A tryptophan on a strand is the landmark of this site, with a short loop beside it and helices rich in acidic residues nearby. It belongs to a SnoaL-like domain-containing protein from Raineyella, and the binder is a nanobody. The structures are computed, and every effect on binding comes from calculation rather than experiment.

Target: MDISGDLSALFETYSTLLAEGDLDHLARLYVYPAMVIAPHARLVVADQDQTRRFFAGSLKGYAEKGIVASQPAVTWSDQPGRGVAAAYVTFTNLDAEGREVNQEHYCYQLVQIDGWWKIATITPLLA

Starting nanobody: QVQLVESGGGLVQAGGSLRLSCAASGFISINHAMYWYRQAPGKEREWVAAINRKYGPTEYADSVKGRFTISRDNAKNTVYLQMNSLKPEDTAVYYCYVVEGRRYWGQGTQVTVSA

Backbone model:
């Protein structure tokens, strides 16, 4: 099953666009509405403007911590049916010297829309 | 290292057609899509078209939908942009783009559409 390659490419694109500040392209990687699902929050992300605002805040936080790059690793993936997928992704956040600052862990649900994989659900993994 | 070289730009009258090519050298995973962007004088670079080289689906900006067609020749590591029914507002430098570990842009090719 080649879904892992498809998803690795998607998240490599995601991390690269975020690091470059290309928030317009980054917002196109999502289907709308999308949903953040966490123990303390269920947030609807209705449109590309909401996604751009979220990541503008993320970039500010990264700058405060000296983070200039993020390296994704898809640690698990599955395609339980045609056009739907799930993945666990670990992002290793790096400073300008290439040293690890921290890691972030997420579970994603993805859908294939007109042949394109898009992020539909985002769950931050704290433990 | 990836290099992208655009060609096929030029001067054309409104209503005319041009075909742009983007030849890629170096390794690009088939899983990474390729894109066309353009930048008109005094404007921000904007997305024009995308192609998933693995499965073939395409996507277009509303401003070019129905007039432009993106295609690929994976054996030649090349993507194309067929531009029909050109308008003066299509005048821009056209750039090929891919992500493969980092963002790669071509040098751009000028398209000028006269009234």
């Amino acid at each position: 099953m080649d879904i892992s390659g498809d998803l690795s490419a998607l998240f490599e694109t995601y991390s690269t666009l975020l690091a470059e500040g290309d928030l317009d392209h980054l917002a196109r990687l999502y289907v709308y509405p999308a949903m953040v699902i966490a123990p303390h929050a269920r947030l609807v992300v209705a449109d590309q403007d909401q996604t751009r605002r979220f990541f503008a805040g993320s970039l500010k936080g990264y700058a405060e911590k000296g983070i200039v790059a993020s390296q994704p690793a898809v640690t698990w993936s599955d395609q339980p049916g045609r056009g739907v997928a799930a993945a666990y992704v670990t992002f290793t956040n790096l400073d300008a010297e290439g040293r690890e600052v921290n890691q972030e862990h997420y579970c994603y649900q993805l859908v294939q829309i007109d042949g394109w994989w898009k992020i539909a659900t985002i769950t931050p993994l704290l433990a | 290292q990836v290099q992208l070289v655009e060609s096929g730009g030029g001067l054309v009258q409104a209503g005319g057609s041009l075909r742009l090519s983007c030849a890629a050298s170096g390794f690009i995973s088939i899983n990474h899509a390729m894109y066309w962007y353009r930048q008109a004088p005094g404007k921000e670079r904007e997305w024009v078209a995308a192609i998933n080289r693995k499965y073939g689906p395409t996507e277009y900006a509303d401003s070019v939908k129905g007039r432009f067609t993106i295609s690929r020749d994976n054996a030649k590591n090349t993507v194309y942009l067929q531009m029909n029914s050109l308008k003066p507002e299509d005048t821009a430098v056209y750039y090929c783009y891919v992500v493969e570990g980092r963002r790669y842009w071509g040098q751009g090719t000028q398209v000028t559409v006269s009234a």

Numbering runs sequentially along each chain, without an antibody scheme, and swaps are always in the binder. At the start, its Ala33, Ala50, Asn52 and Pro57 gather around the target's Trp116, while CDR1 and CDR3 meet the helical surface. This design is the first running best.

## Mutant 1

Here's the takeaway for isoleucine in place of Asn31, tyrosine in place of Gly101 and alanine in place of Arg103: predicted binding deteriorates sharply. No reliable complex emerges. In CDR3, Gly101's backbone bonded to the target's Glu12, and Arg103 paired with its Glu20 and Asp22. CDR1's Asn31 touched the target's Gly5 and Asp6, so all three swaps are suspects.

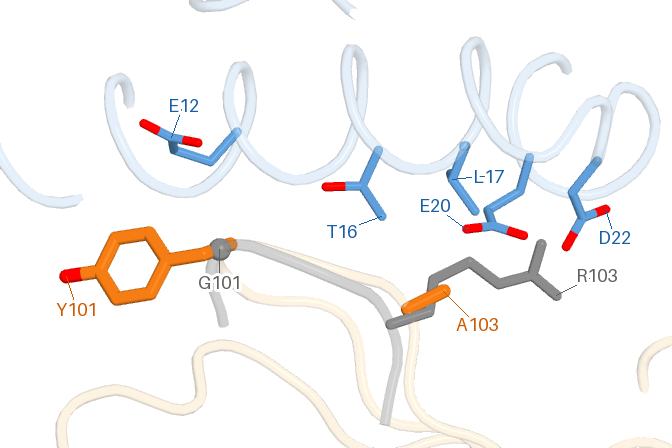
Ala103 and Tyr101 near the target's Glu12, Glu20 and Asp22, with old side chains gray, new ones orange and target residues blue. In every panel, a dashed line is a polar contact in that particular model; the description keeps to bonds found in a majority of the models.

## Mutant 2

Probably, serine in place of Asn31, tyrosine in place of Asn52 and asparagine in place of Gly101 leave the binder holding the target far less tightly. Its placement is uncertain. A ring may crowd the target's Trp116, where CDR2's Asn52 sat, and position 101 again loses glycine's backbone freedom.

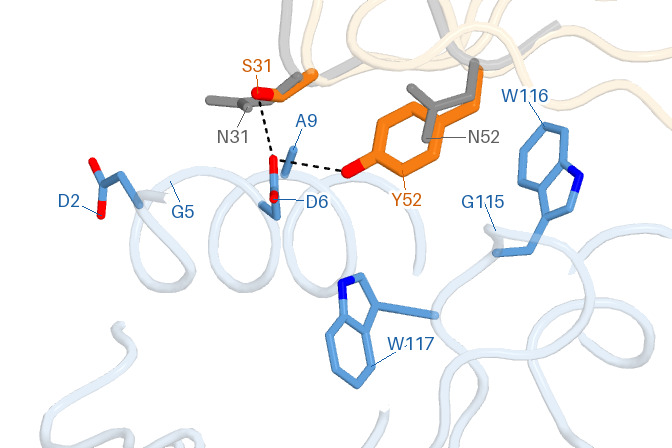
Ser31 and Tyr52 near the target's Gly5, Asp6 and Trp116.

## Mutant 3

Leucine in place of His32 and glutamine in place of Ile51, versus the running best: predicted to be much weaker. There is no trustworthy pose to inspect. Leucine cannot reproduce His32's hydrogen bond to the target's Glu12, while Ile51 only grazed the target and may matter more for supporting CDR2.

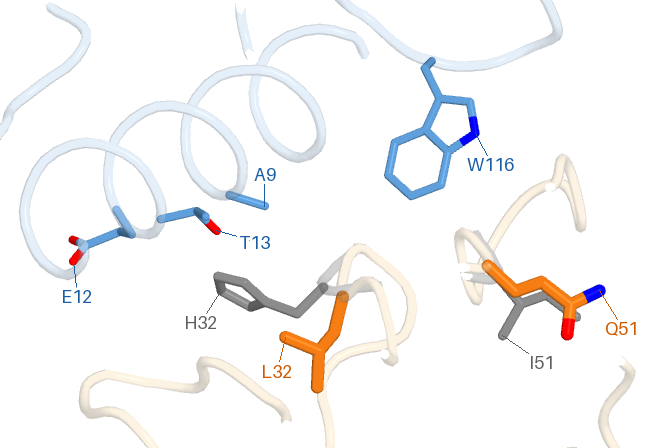
Leu32 and Gln51 with the target's Ala9, Glu12 and Trp116.

## Mutant 4

The takeaway for lysine in place of Ala50, leucine in place of Ile51 and phenylalanine in place of Tyr55: modelled binding falls steeply. The binder finds no convincing position. Lysine puts a long, charged chain where a methyl met the target's Trp116, and phenylalanine lacks the hydroxyl that probably bonded to its Asp6.

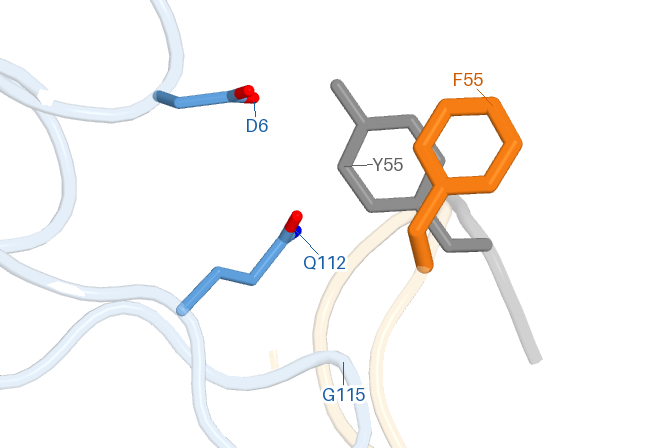
Phe55, overlaid on the earlier pose, near the target's Asp6.

## Mutant 5

Aspartate in place of Tyr55, arginine in place of Tyr97 and tyrosine in place of Arg103 probably leave the binder with a much looser predicted grip. The complex is poorly defined. Aspartate could repel the target's Asp6, and the other swaps remove a ring from its His25 and a positive charge from its Glu20 and Asp22.

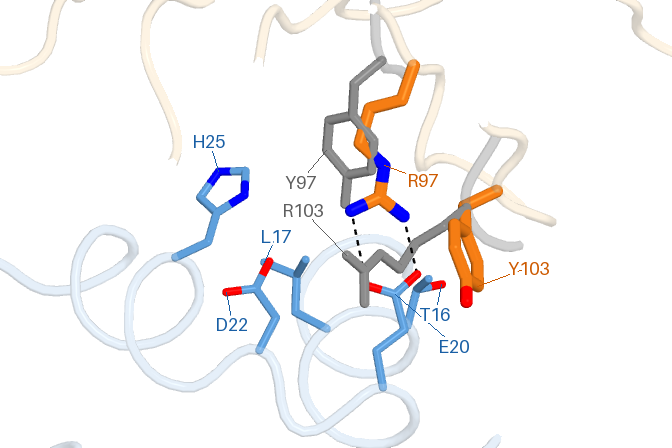
Tyr103 and Arg97 near the target's Glu20, Asp22 and His25.

## Mutant 6

Arginine in place of Tyr97, isoleucine in place of Arg102 and tyrosine in place of Arg103, against the running best: weaker in the prediction. Arg97 trades packing on the target's His25 for a salt bridge to its Glu20. Tyr103 still packs but forms no salt bridges, Ile102 makes no lasting contact, and Gly101's backbone bond goes. The smaller setback hints that Asp55 added to the previous mutant's trouble, although position 102 also differs.

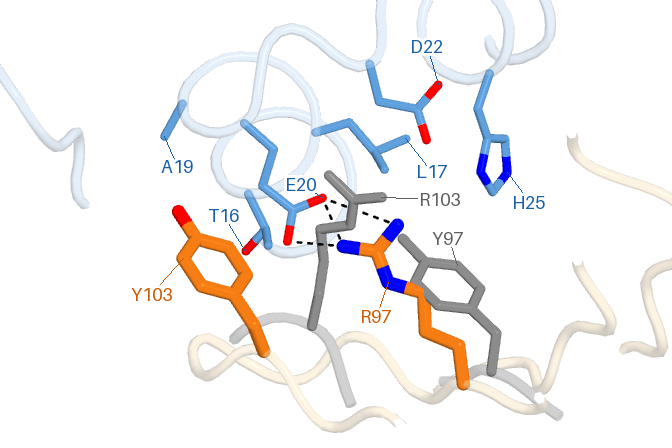
Tyr103 and Arg97 near the target's Thr16, Glu20 and His25.

## Mutant 7

Here's the takeaway for isoleucine in place of His32, tryptophan in place of Ala50 and valine in place of Asn52: computed binding worsens greatly. No dependable arrangement appears. There may be too little room for a second indole against the target's Trp116, and isoleucine cannot hydrogen-bond to its Glu12.

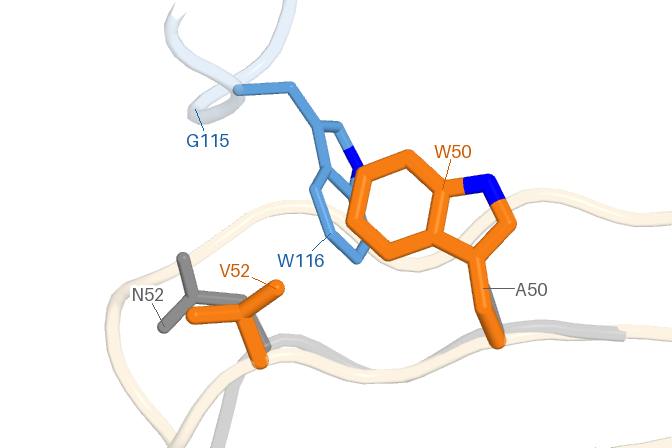
Trp50 and Val52, overlaid on the earlier pose, beside the target's Gly115 and Trp116.

## Mutant 8

Probably, aspartate in place of Ser29, glutamine in place of Asn52 and asparagine in place of Pro57 leave the binder gripping more tightly, as modelled. Gln52, one methylene longer, keeps the packing on the target's Trp116 and reaches its Gly115 backbone with a hydrogen bond. Asn57 touches less than proline did, but neighbouring Thr58 gains a backbone bond to that tryptophan. These bonds plausibly outweigh the loss of Gly101's, while Asp29 makes no consistent contact. All three swaps enter the running best.

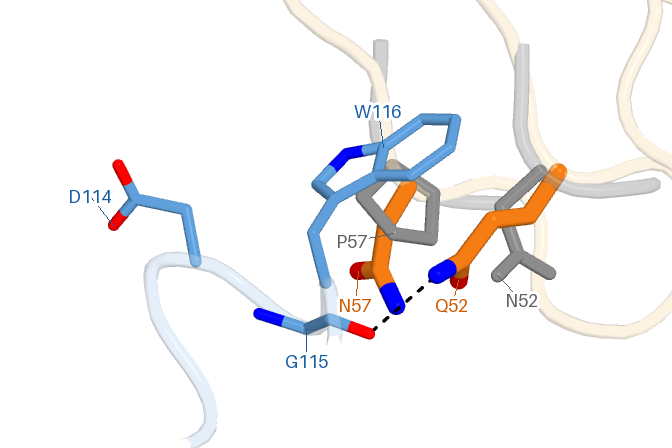
Asn57 and Gln52 beside the target's Asp114, Gly115 and Trp116.

## Mutant 9

Arginine in place of Tyr35 and leucine in place of Asn57, versus the running best: predicted to be far weaker. The docking is unresolved. Tyr35 both packed against and hydrogen-bonded to the target's His25, a fit arginine may not match, and leucine may sit poorly against the loop backbone at its Gly115.

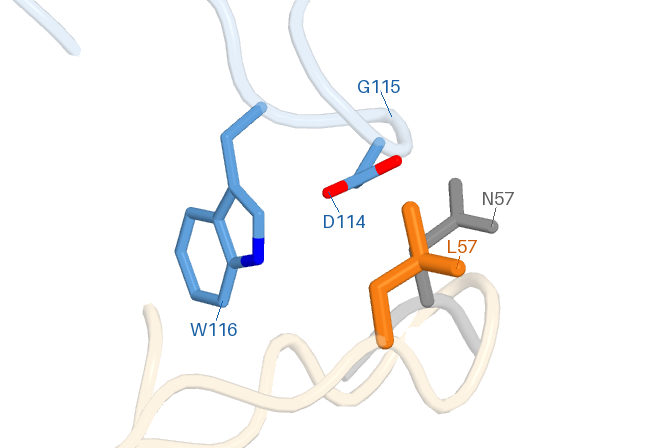
Leu57 near the target's Asp114, Gly115 and Trp116.

## Mutant 10

The takeaway for arginine in place of Tyr35, histidine in place of Val99 and tyrosine in place of Gly101: expected binding drops heavily. No credible pose results. Val99 fitted against the target's Thr13 and Thr16, and two new rings may overfill the space along that helix, though Arg35 could equally be responsible.

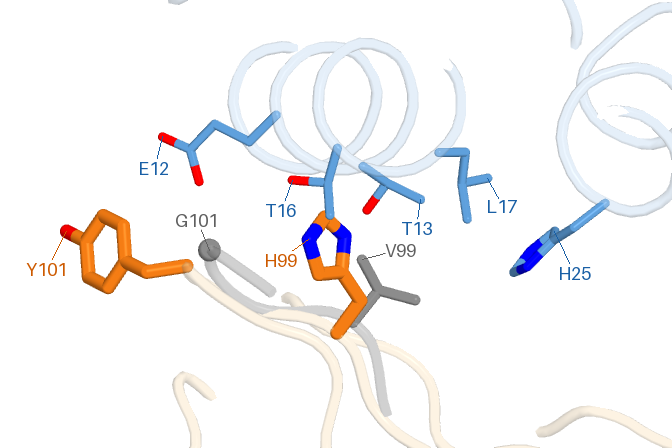
His99 and Tyr101, overlaid on the earlier pose, near the target's Glu12, Thr13 and Thr16.

## Mutant 11

Lysine in place of His32, glycine in place of Tyr55 and serine in place of Asn57 probably give tighter predicted binding. Small Ser57 nestles against the target's Trp116 as well as its Gly115. Yet Lys32 keeps only the packing on the target's Ala9, Gly55 lets go of its Asp6, and Asp29 now lies near its like-charged Glu12, so the contacts explain the gain poorly. This becomes the running best, and shows that Tyr55 is dispensable in this setting.

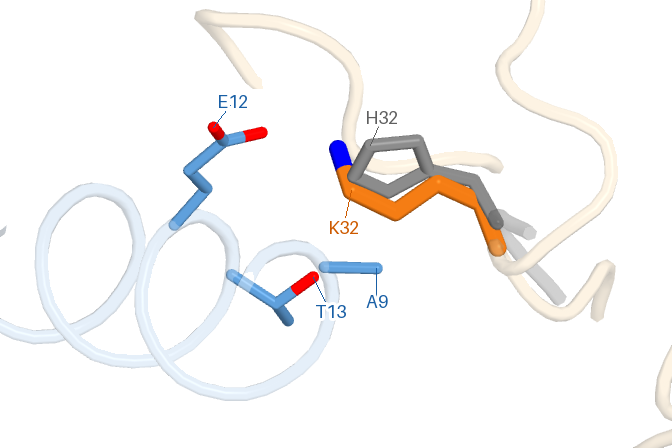
Lys32 near the target's Ala9, Glu12 and Thr13.

## Mutant 12

Threonine in place of Ala50, isoleucine in place of Thr58 and serine in place of Arg102, against the running best: computed to be much weaker. Thr50 still meets the target's Trp116, but Ile58 loses the backbone bond to it, perhaps because the added bulk displaces CDR2. Position 102 had little contact to lose. Tyr37 and Tyr97 also drop hydrogen bonds, and a new salt bridge from Lys32 to the target's Glu12 does not compensate.

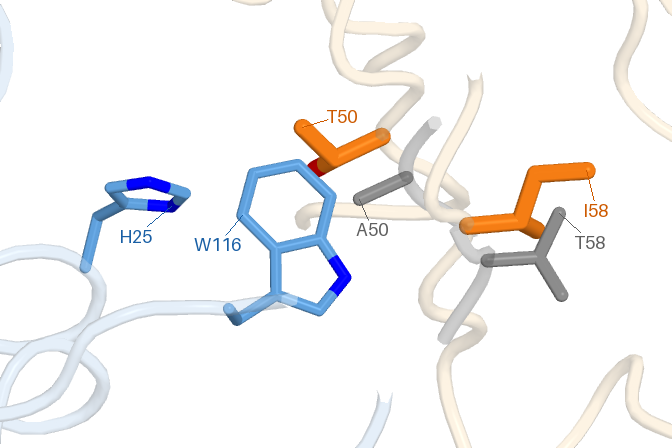
Thr50 and Ile58 with the target's His25 and Trp116.

## Mutant 13

Here's the takeaway for arginine in place of Ser57, isoleucine in place of Thr58 and tryptophan in place of Arg103: predicted binding deteriorates badly. The model cannot place the binder reliably. Larger residues at 57 and 58 may disturb the close approach to the target's Trp116, while Trp103 brings uncharged bulk to its Glu20 and Asp22.

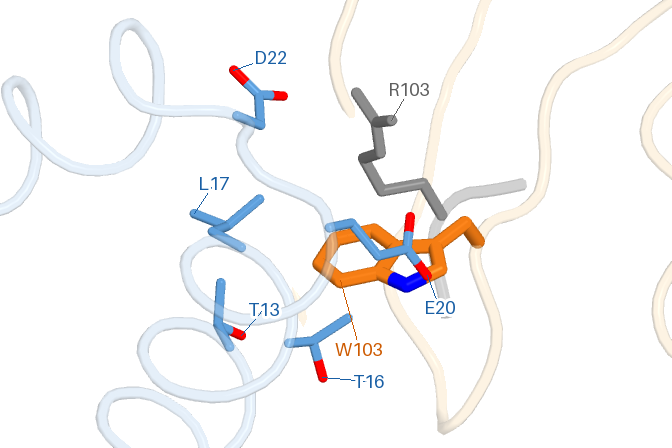
Trp103, overlaid on the earlier pose, near the target's Leu17, Glu20 and Asp22.

## Mutant 14

Probably, histidine in place of Lys32 and glycine in place of Arg103 leave the binder with a firmer modelled hold. His32 restores the hydrogen bond to the target's Glu12, and Asp29 no longer crowds that charge. Gly103 gives up arginine's salt bridges, but framework Tyr37 now bonds to the target's Asp22 and His25 instead of its Arg28, perhaps using the vacated room. Tyr35 loses its own bond to that histidine. Both swaps carry forward, though their shares of the gain cannot be separated.

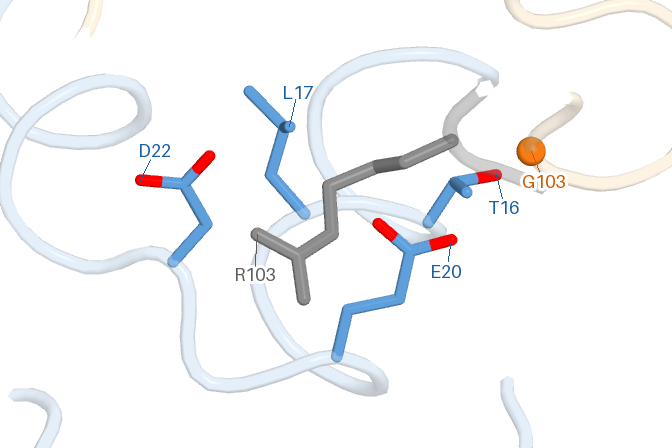
Gly103 near the target's Thr16, Glu20 and Asp22.

## Mutant 15

Threonine in place of Asn31, threonine in place of Tyr35 and asparagine in place of Ile51, versus the running best: far weaker by prediction. The binder docks differently, with Thr31 and Thr35 merely brushing the target's Leu43 and His40. Losing the ring against its His25 may have removed an anchor.

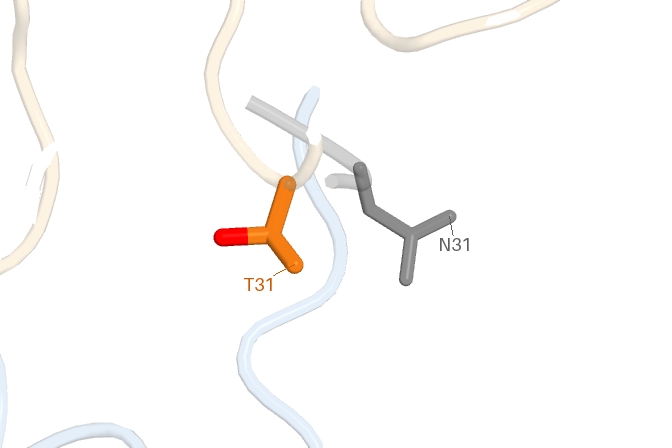
Thr31, with the earlier binder superimposed and no target residue close enough to draw.

## Mutant 16

The takeaway for leucine in place of Ile51, arginine in place of Thr58 and leucine in place of Gly101: computed binding suffers greatly. The pose changes, and the backbone bonds from positions 58 and 101 vanish. Leu101 settles among the target's Tyr30, Phe54, Phe55 and Ile122, hydrophobic company that evidently does not replace the original interface.

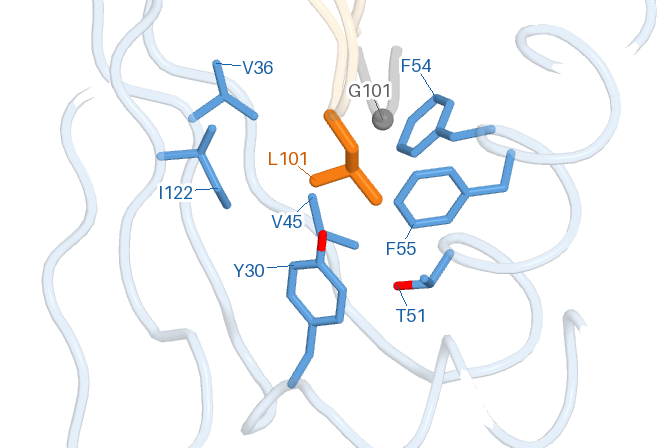
Leu101 among the target's Tyr30, Phe54, Phe55 and Ile122, with the earlier binder superimposed.

## Mutant 17

Alanine in place of Gln52, tryptophan in place of Thr58 and proline in place of Gly101 probably leave predicted binding much looser. Alanine cannot reach the target's Gly115 backbone, and proline has no amide hydrogen to offer its Glu12. The binder relocates, with Pro101 against the target's Val36, Phe54 and Phe55 and neither CDR2 swap in steady contact.

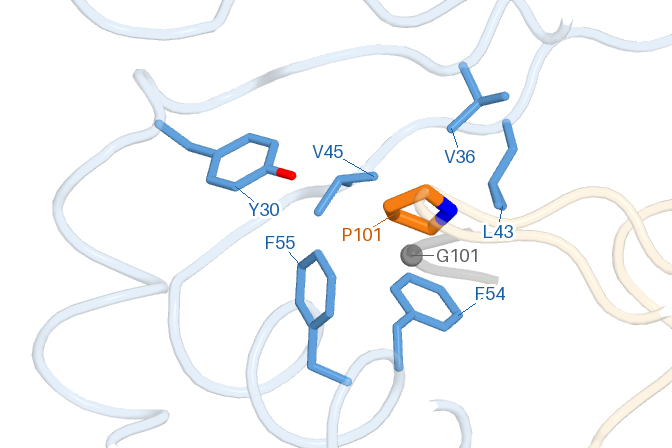
Pro101 near the target's Val36, Phe54 and Phe55, with the earlier binder superimposed.

## Mutant 18

Asparagine in place of Ala33, leucine in place of Ser57 and isoleucine in place of Tyr97, against the running best: expected to be much weaker. The pose is again in doubt. Two small residues facing the target's Trp116 grow, and isoleucine cannot keep the hydrogen bond that Tyr97, now packed on the target's Leu17, made to its Glu20.

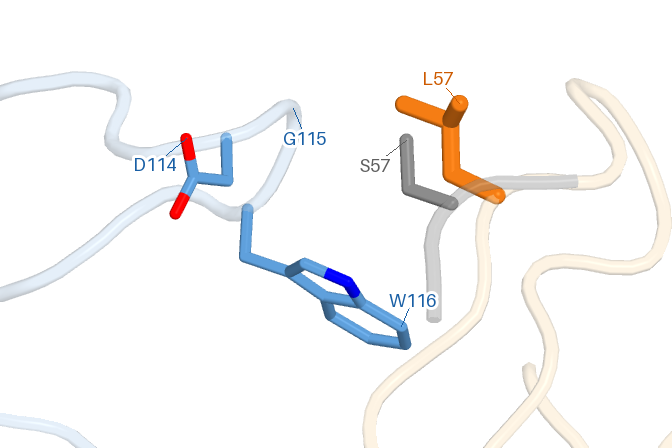
Leu57 beside the target's Asp114, Gly115 and Trp116.

## What the target wants

The overall best is mutant 14, with a confidently modelled interface and far better predicted binding than the start. It carries Asp29, Gln52, Gly55, Ser57 and Gly103, with His32 restored.

Final nanobody: QVQLVESGGGLVQAGGSLRLSCAASGFIDINHAMYWYRQAPGKEREWVAAIQRKGGSTEYADSVKGRFTISRDNAKNTVYLQMNSLKPEDTAVYYCYVVEGRGYWGQGTQVTVSA

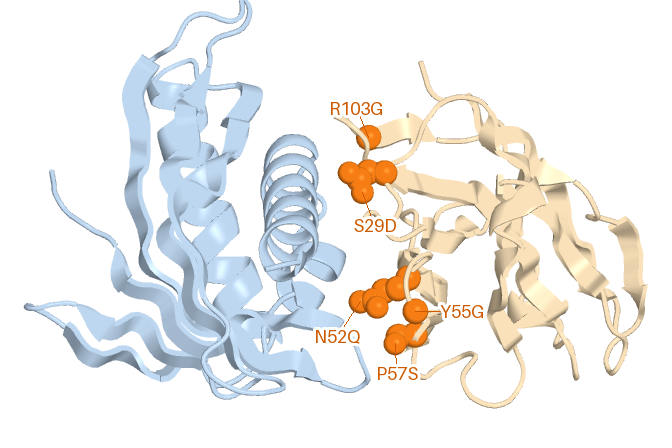
The final complex, with the target pale blue, the binder pale orange and side chains changed from the start as orange spheres.

Every mutant combined swaps, so individual preferences are inferences. Around the target's Trp116, the predictions favor small side chains at binder positions 33, 50 and 57, glutamine at 52 to reach the neighbouring backbone, and threonine at 58, bonding through its own backbone. Along the helix bearing the target's Glu12, they favor hydrogen-bonding His32, compact Val99 and Gly101.

The binder's Tyr35, Tyr37, Trp47 and Tyr97 supply aromatic packing and hydrogen bonds across the target's Leu17, Glu20, Asp22, His25 and Arg28. Salt bridges remain from binder Lys54 to target Asp6, and from binder Glu59 to target Arg28 and Lys118, but positions 55 and 103 can manage with glycine. The predictions argue against added bulk around the target's tryptophan, replacing Gly101, or removing the tyrosines at 35 and 97.